# Minibinder substitutions against a GCN5-related N-acetyltransferase

The target was a GCN5-related N-acetyltransferase from Actinomycetes.

Target sequence: MAGTDVGEVRRHFETNGYLGEDRGLLMVVADGEPAGTVSWIARRHARVGQCWSIGIALVPEWRGRGVGWRAQRALCDYLFAHTPVMRIEAATRVDNIAEQRALERAGFTREGVLRAAQFSHGEWRDLVLYSRLRHDPA

Starting binder: MSYTANGVRLIFIRDGDLSDATDEEVEAFEDVVERLIADDPELADLYAFKLDPRGRIVEHVASR

The two are predicted to dock like this:
């Protein structure tokens, strides 16, 4: 994954501040208890127009309690407030109905199926892509 | 530093950046990561980094 000359030079000149990073990771705390993490990584679909792709992982005792969509929404609020991106994405397995519902509750819109997009446990898996734009309702 | 919204709190955990996490928050983060990896070992790569000589992030399999 070679960076472009322009991309690497721009990051060099702009890396005096935290918000120029290509990725990040935050701990999720629910009811005063550590519950998991949320993350983001830079994604580009064209030479211009970086967006964020986000992820979430919760420990088992915090799943199914609404923490996931709340954390995803909080992360989007944070990223839109502190970075200039127009678009945030998330992808999950097509058979992960719980995560799909959480993304919808967090204000994401379904865009479609990414066929054979993830290699996991010896098989190629289909993902479903969701997005949230800066001007979408919270 | 942290960000609170929607009934959850997001805590910044970083080494050598603008992080202001307390020692207790760092320990809680390490504990939560261990639990996440124990539940799903494929997550180990998410929580481990290695820099190459040019400062780019490369993944490595490591956890505490």
């Amino acid at each position: 994954m070679a960076g472009t000359d322009v991309g690497e030079v721009r990051r060099h000149f702009e890396t005096n501040g935290y918000l120029g990073e290509d990725r990040g990771l935050l701990m999720v705390v629910a009811d005063g208890e550590p519950a998991g993490t949320v993350s983001w990584i830079a994604r580009r679909h064209a030479r211009v127009g970086q967006c964020w792709s986000i992820g979430i992982a919760l420990v088992p005792e915090w799943r199914g309690r609404g923490v996931g969509w709340r954390a995803q929404r909080a992360l989007c609020d944070y990223l839109f407030a502190h970075t200039p991106v127009m678009r945030i994405e998330a992808a999950t397995r097509v058979d992960n109905i719980a995560e799909q519902r959480a993304l919808e509750r967090a204000g994401f819109t379904r865009e479609g199926v990414l066929r054979a997009a993830q290699f996991s446990h010896g098989e190629w898996r289909d993902l479903v892509l969701y997005s949230r734009l800066r001007h979408d309702p919270a | 530093m942290s960000y609170t919204a929607n009934g959850v709190r997001l805590i910044f955990i970083r080494d050598g950046d603008l992080s202001d996490a307390t020692d207790e928050e760092v320990e809680a983060f390490e504990d939560v990561v261990e639990r996440l990896i124990a539940d799903d070992p494929e997550l180990a790569d998410l929580y481990a980094f290695k820099l190459d000589p040019r400062g780019r992030i490369v993944e490595h399999v490591a956890s505490r």

Every structure and binding outcome here was predicted, not measured.

## V8Y, R9Y, D39K

Changing the binder's V to Y at position 8, R to Y at 9 and D to K at 39 was a large predicted setback against the starting reference. No reliable pose emerged. Tyrosine may have crowded target R70 and A71, while lysine put a positive charge where D39 had paired with target R63.

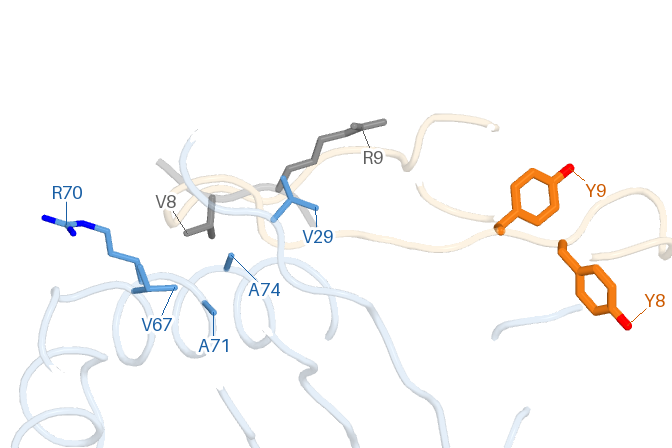
V8Y and R9Y overlaid on the reference pose (old side chains gray, new orange), with target V29, R70 and A71 in blue. Each close-up shows one of several predicted models, with close polar atoms joined by dashes; some don't hold up in repeat predictions, and the text doesn't count them.

## R9K, L36F, L46N

With R to K at position 9, L to F at 36 and L to N at 46, much predicted affinity was lost. The candidate could not be placed confidently. Binder L36 had nestled against target G36 and A57 through V59, perhaps too snugly to allow a ring.

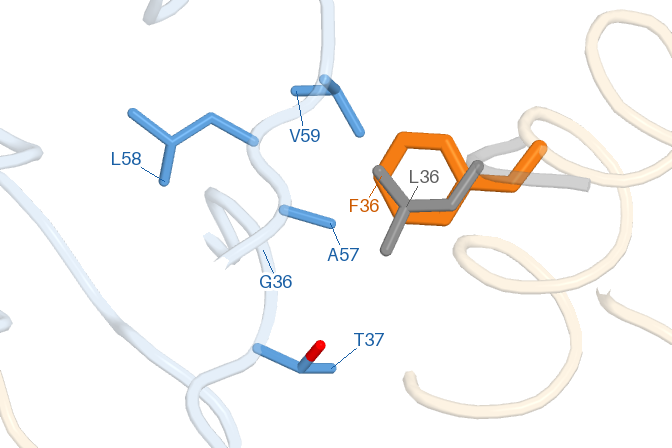
L36F overlaid on the reference pose, near target G36, A57 and V59.

## R9P, R35H, Y47N

The modelled complex bearing R to P at position 9, R to H at 35 and Y to N at 47 was likely far looser than the reference. Its geometry was uncertain. The original residues had made a backbone hydrogen bond to target V29, a salt bridge to E61 and a hydrogen bond to T37, respectively, and any could have suffered.

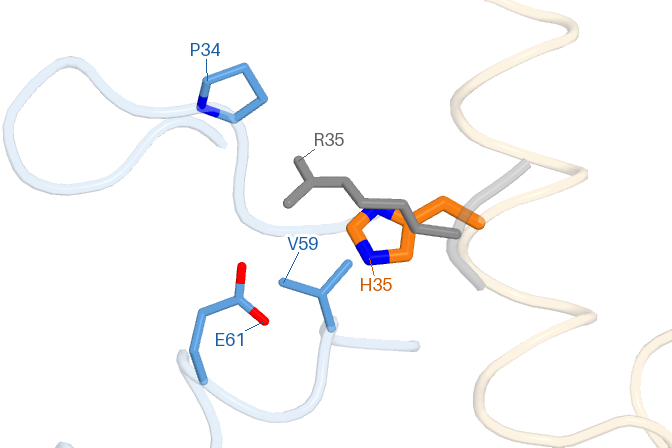
R35H overlaid on the reference pose, near target V59 and E61.

## V8L, F12P, D17P

The candidate with V to L at position 8, F to P at 12 and D to P at 17 was predicted to bind more favorably and became the reference. On the binder's second strand, L8 kept target R70 and A71 and also reached A30 and V67, plausibly filling a hydrophobic hollow. P12 retained target L26 but lost Y78, and loop position 17 still had no steady contact. No substitution could be credited alone.

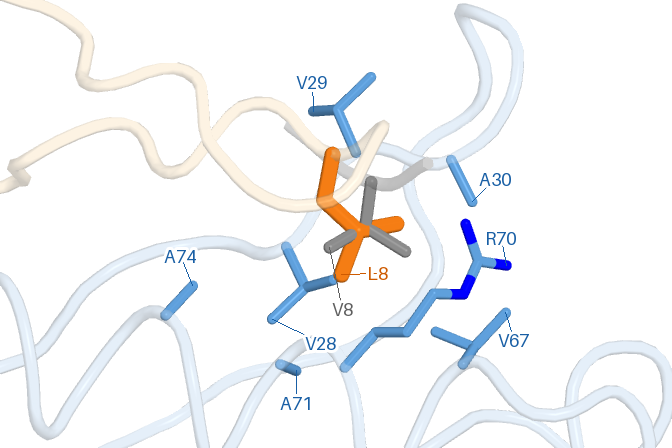
V8L beside target A30, V67, R70 and A71.

## N6D, R14F, L46F

Substituting N to D at position 6, R to F at 14 and L to F at 46 was predicted to be neutral and was not kept. D6 gained a salt bridge to target R73, and both phenylalanines met target L25, but the added contacts brought no clear benefit.

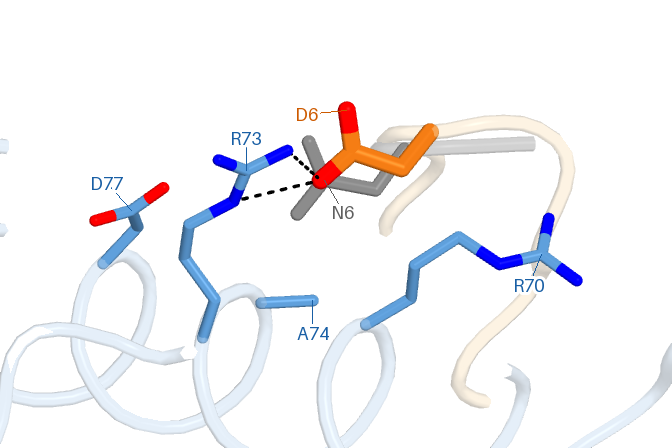
N6D beside target R70 and R73.

## L18P, L36F, Y47V

After L to P at position 18, L to F at 36 and Y to V at 47, computed affinity fell sharply. As with the earlier F36 candidate, no dependable pose resulted. Valine also lacked the ring and hydroxyl with which Y47, on the binder's second helix, had engaged target L25 and T37.

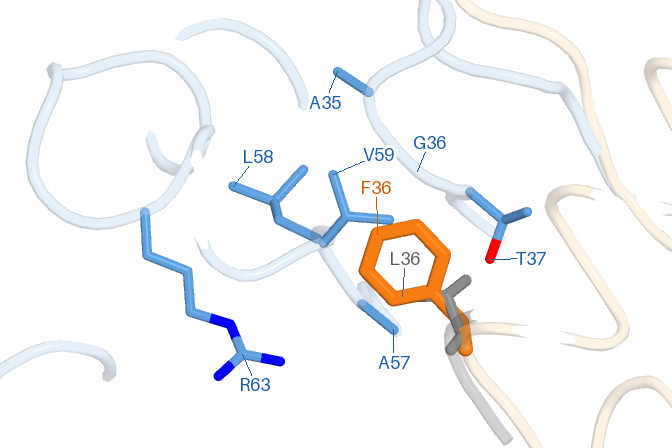
L36F overlaid on the reference pose, near target A57, L58 and V59.

## V32I, R35A, L43V

With V to I at position 32, R to A at 35 and L to V at 43, the modelled complex was likely looser. I32 added target G36 and V59, and V43 settled against target A57. Losing the salt bridge from binder R35 to target E61 may have outweighed this packing.

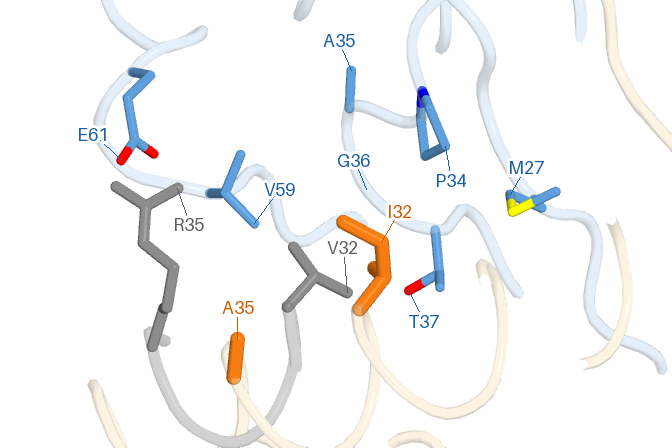
V32I and R35A beside target P34, V59 and E61.

## R9K, L10F, E42K

The candidate with R to K at position 9, L to F at 10 and E to K at 42 was computed to bind about as favorably, so the reference stayed. K9 preserved the backbone bond to target V29. F10 added target V38 and A71, suggesting room for a ring, while K42 lost the hydrogen bond to target S120.

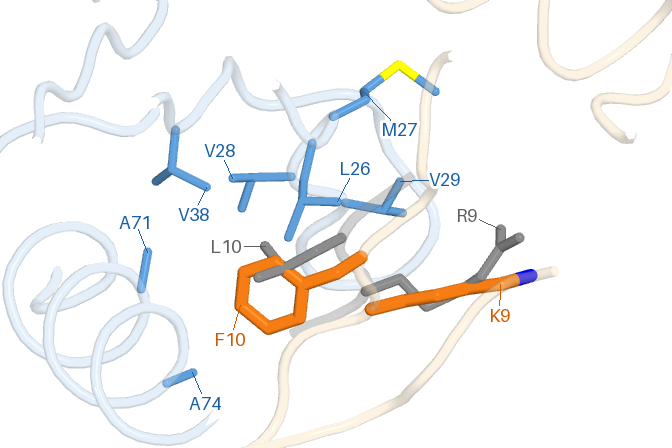
L10F and R9K beside target L26, V29 and V38.

## L10V, P12F, F49D

Changing L to V at position 10, P to F at 12 and F to D at 49 was a predicted setback. The binder sat differently: F12 took over target L26, V28 and A74 from L10, and V10 moved to target R70 and A71. The strand seemingly slid to put the larger side chain in that pocket.

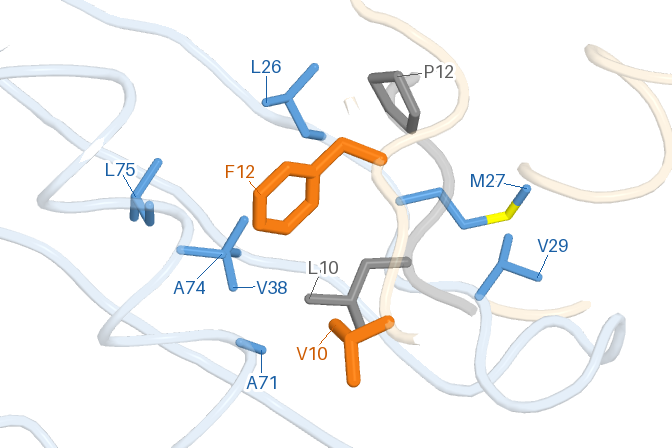
P12F and L10V near target L26, A71 and A74, with the old binder overlaid on the new pose.

## V33N, R35F, Y47V

As a result of V to N at position 33, R to F at 35 and Y to V at 47, predicted affinity dropped steeply. No trustworthy pose remained. Neither F35 nor V47 could reproduce the polar side-chain links to target E61 and T37, a possible cause.

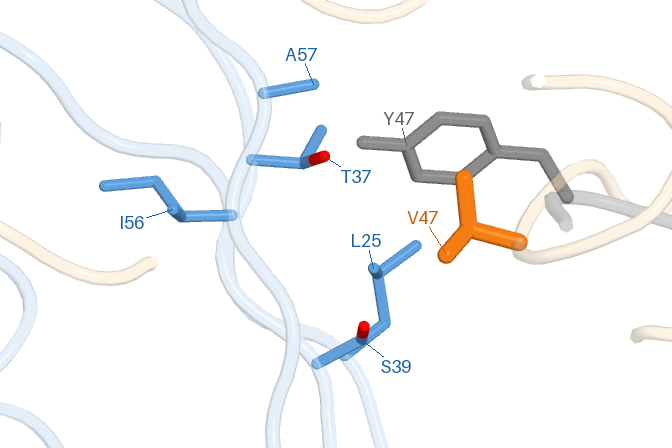
Y47V overlaid on the reference pose, near target L25 and T37.

## L10V, A28V, R35L

The computed complex with L to V at position 10, A to V at 28 and R to L at 35 was likely much looser. Its pose was unresolved. V10 may have underfilled the pocket at target L26 and V28, and L35 offered no charge to target E61.

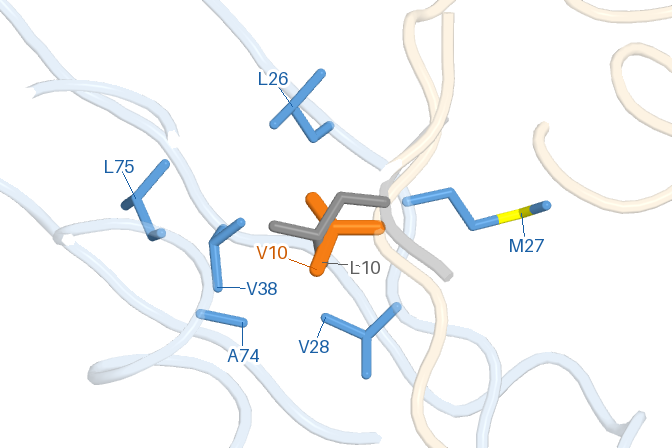
L10V beside target L26, V28 and A74.

## Y3F, N6D, V61P

The candidate with Y to F at position 3, N to D at 6 and V to P at 61 was predicted to bind more favorably and took over as the reference. F3, on the first strand, traded target A74 for L26 while keeping Y78. D6 paired with target R73, and P61 made no steady contact. As the pose shifted, binder R14 gained a backbone bond to target L25. D6 had also appeared in a neutral candidate, so its salt bridge may not explain the gain alone.

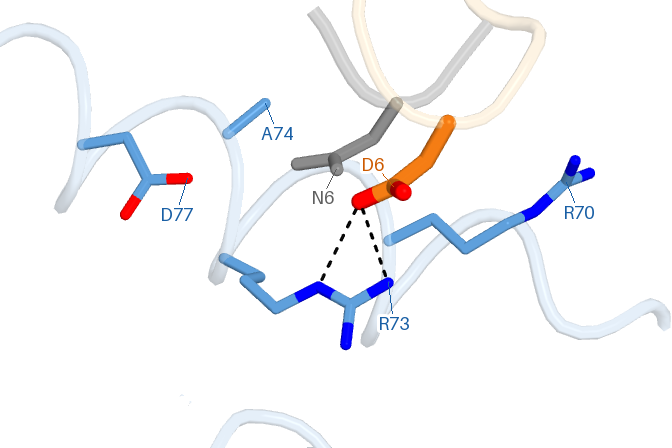
N6D beside target R70, R73 and D77.

## I13L, R14F, D39E

Substituting I to L at position 13, R to F at 14 and D to E at 39 was a computed setback. E39 kept the salt bridge to target R63. However, L13 stopped packing against target L25 and M27, and F14 lost the backbone bond to L25, suggesting weaker strand pairing in the modelled complex.

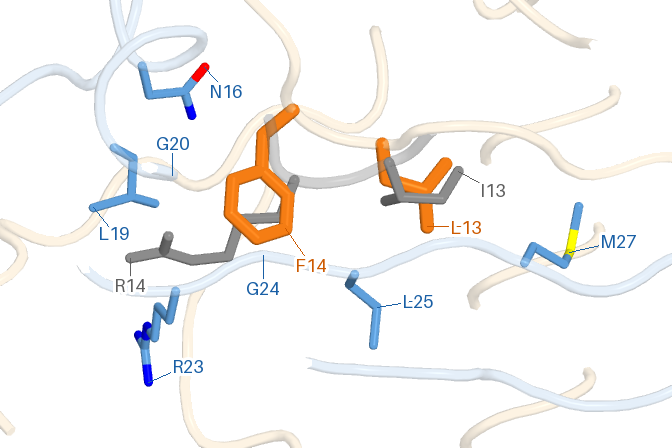
R14F and I13L beside target L19, L25 and M27.

## L8V, F29W, Y47S

With L to V at position 8, F to W at 29 and Y to S at 47, much predicted affinity was lost. No convincing pose emerged. Besides shortening binder L8, the substitutions replaced two rings that had covered target L25 and T37, possibly spoiling that fit.

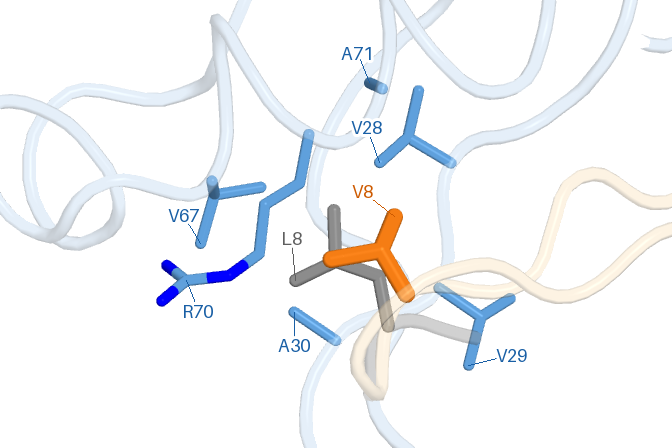
L8V beside target A30, V67 and A71.

## I13L, R14F, D15G

The modelled complex bearing I to L at position 13, R to F at 14 and D to G at 15 was likely no different in strength, and the reference stayed. This time F14 kept its backbone bond to target L25. G15 gave up a hydrogen bond to target Y78, but its flexibility may have helped the strand settle.

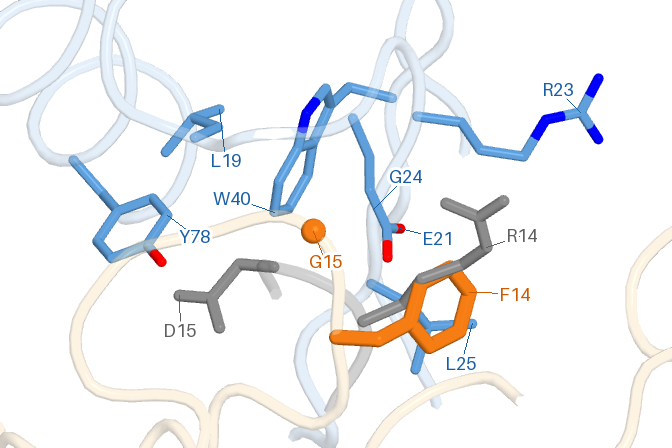
R14F and D15G beside target L25, W40 and Y78.

## F3M, G16A, A28E

The candidate with F to M at position 3, G to A at 16 and A to E at 28 was predicted to bind far less favorably. M3 left target L26 and Y78, and binder D6 lost its salt bridge to target R73. E28, on the first helix, brought a charge against nonpolar target M27 and P34, probably a poor match.

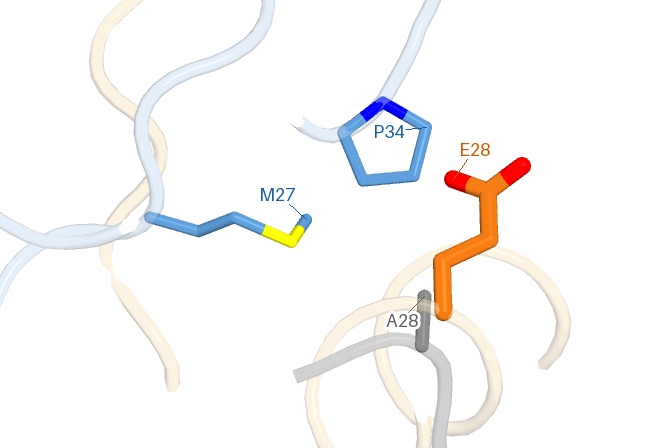
A28E near target M27 and P34, with the old binder overlaid on the new pose.

## G7N, D15G, F29W

Changing G to N at position 7, D to G at 15 and F to W at 29 was a large predicted setback. N7 gained hydrogen bonds to target D31, but W29 exchanged target L25 and T37 for Y18, and binder F3 left target L26 and Y78. The bulkier tryptophan may have displaced the binder.

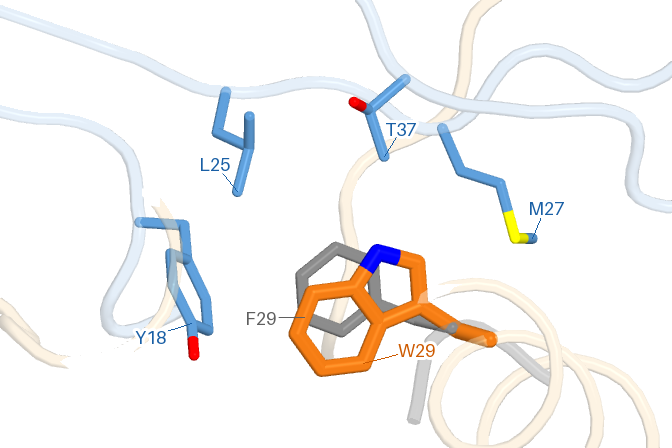
F29W beside target Y18, L25, M27 and T37.

## I11Q, E42P, I57V

After I to Q at position 11, E to P at 42 and I to V at 57, computed affinity fell greatly. Q11 kept its backbone bond to target M27 but no longer packed against V29, and P42 lost target S120 and H121. A polar residue on a hydrophobic patch and a proline in a helix were both plausible causes.

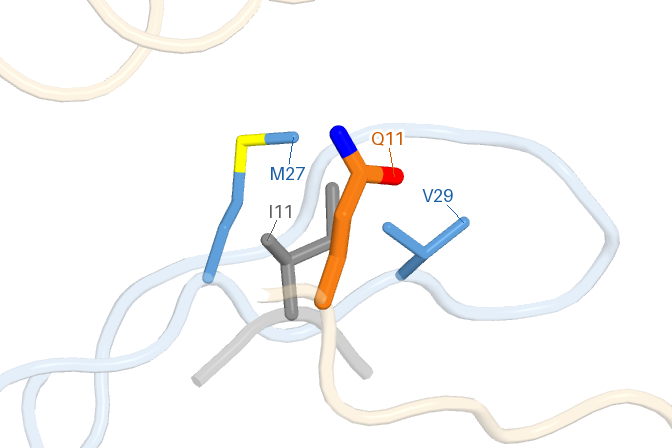
I11Q near target M27 and V29, with the old binder overlaid on the new pose.

## The resulting design

The best design carried Y3F, N6D, V8L, F12P, D17P and V61P. It had a confidently modelled interface and was predicted to bind far better than the start.

Final sequence: MSFTADGLRLIPIRDGPLSDATDEEVEAFEDVVERLIADDPELADLYAFKLDPRGRIVEHPASR

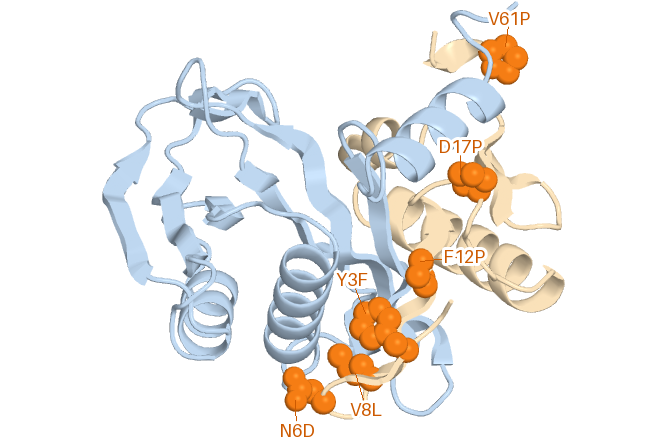
The final complex, with the target pale blue, the binder pale orange and substituted side chains as orange spheres.

## What the predictions favored

Substitutions always came in groups, so these preferences are inferences. The predictions favored a binder strand pairing through positions 9, 11, 13 and 14 with the backbone of target V29, M27 and L25. Hydrophobic side chains supported it: leucine at 8, leucine or phenylalanine at 10, and isoleucine at 11. Nearby, an aromatic at 3 met target Y78.

On the binder's helices, the predictions favored a small residue at 28, leucine at 36, and F29 and Y47 over target L25 and T37. Binder D6, R35 and D39 complemented the charges of target R73, E61 and R63.

The predictions disfavored candidates that replaced binder R35 or Y47, shrank position 10 to valine, enlarged 29 or 36, or put polar side chains at 11 or 28. Extra contacts alone did not ensure better predicted binding.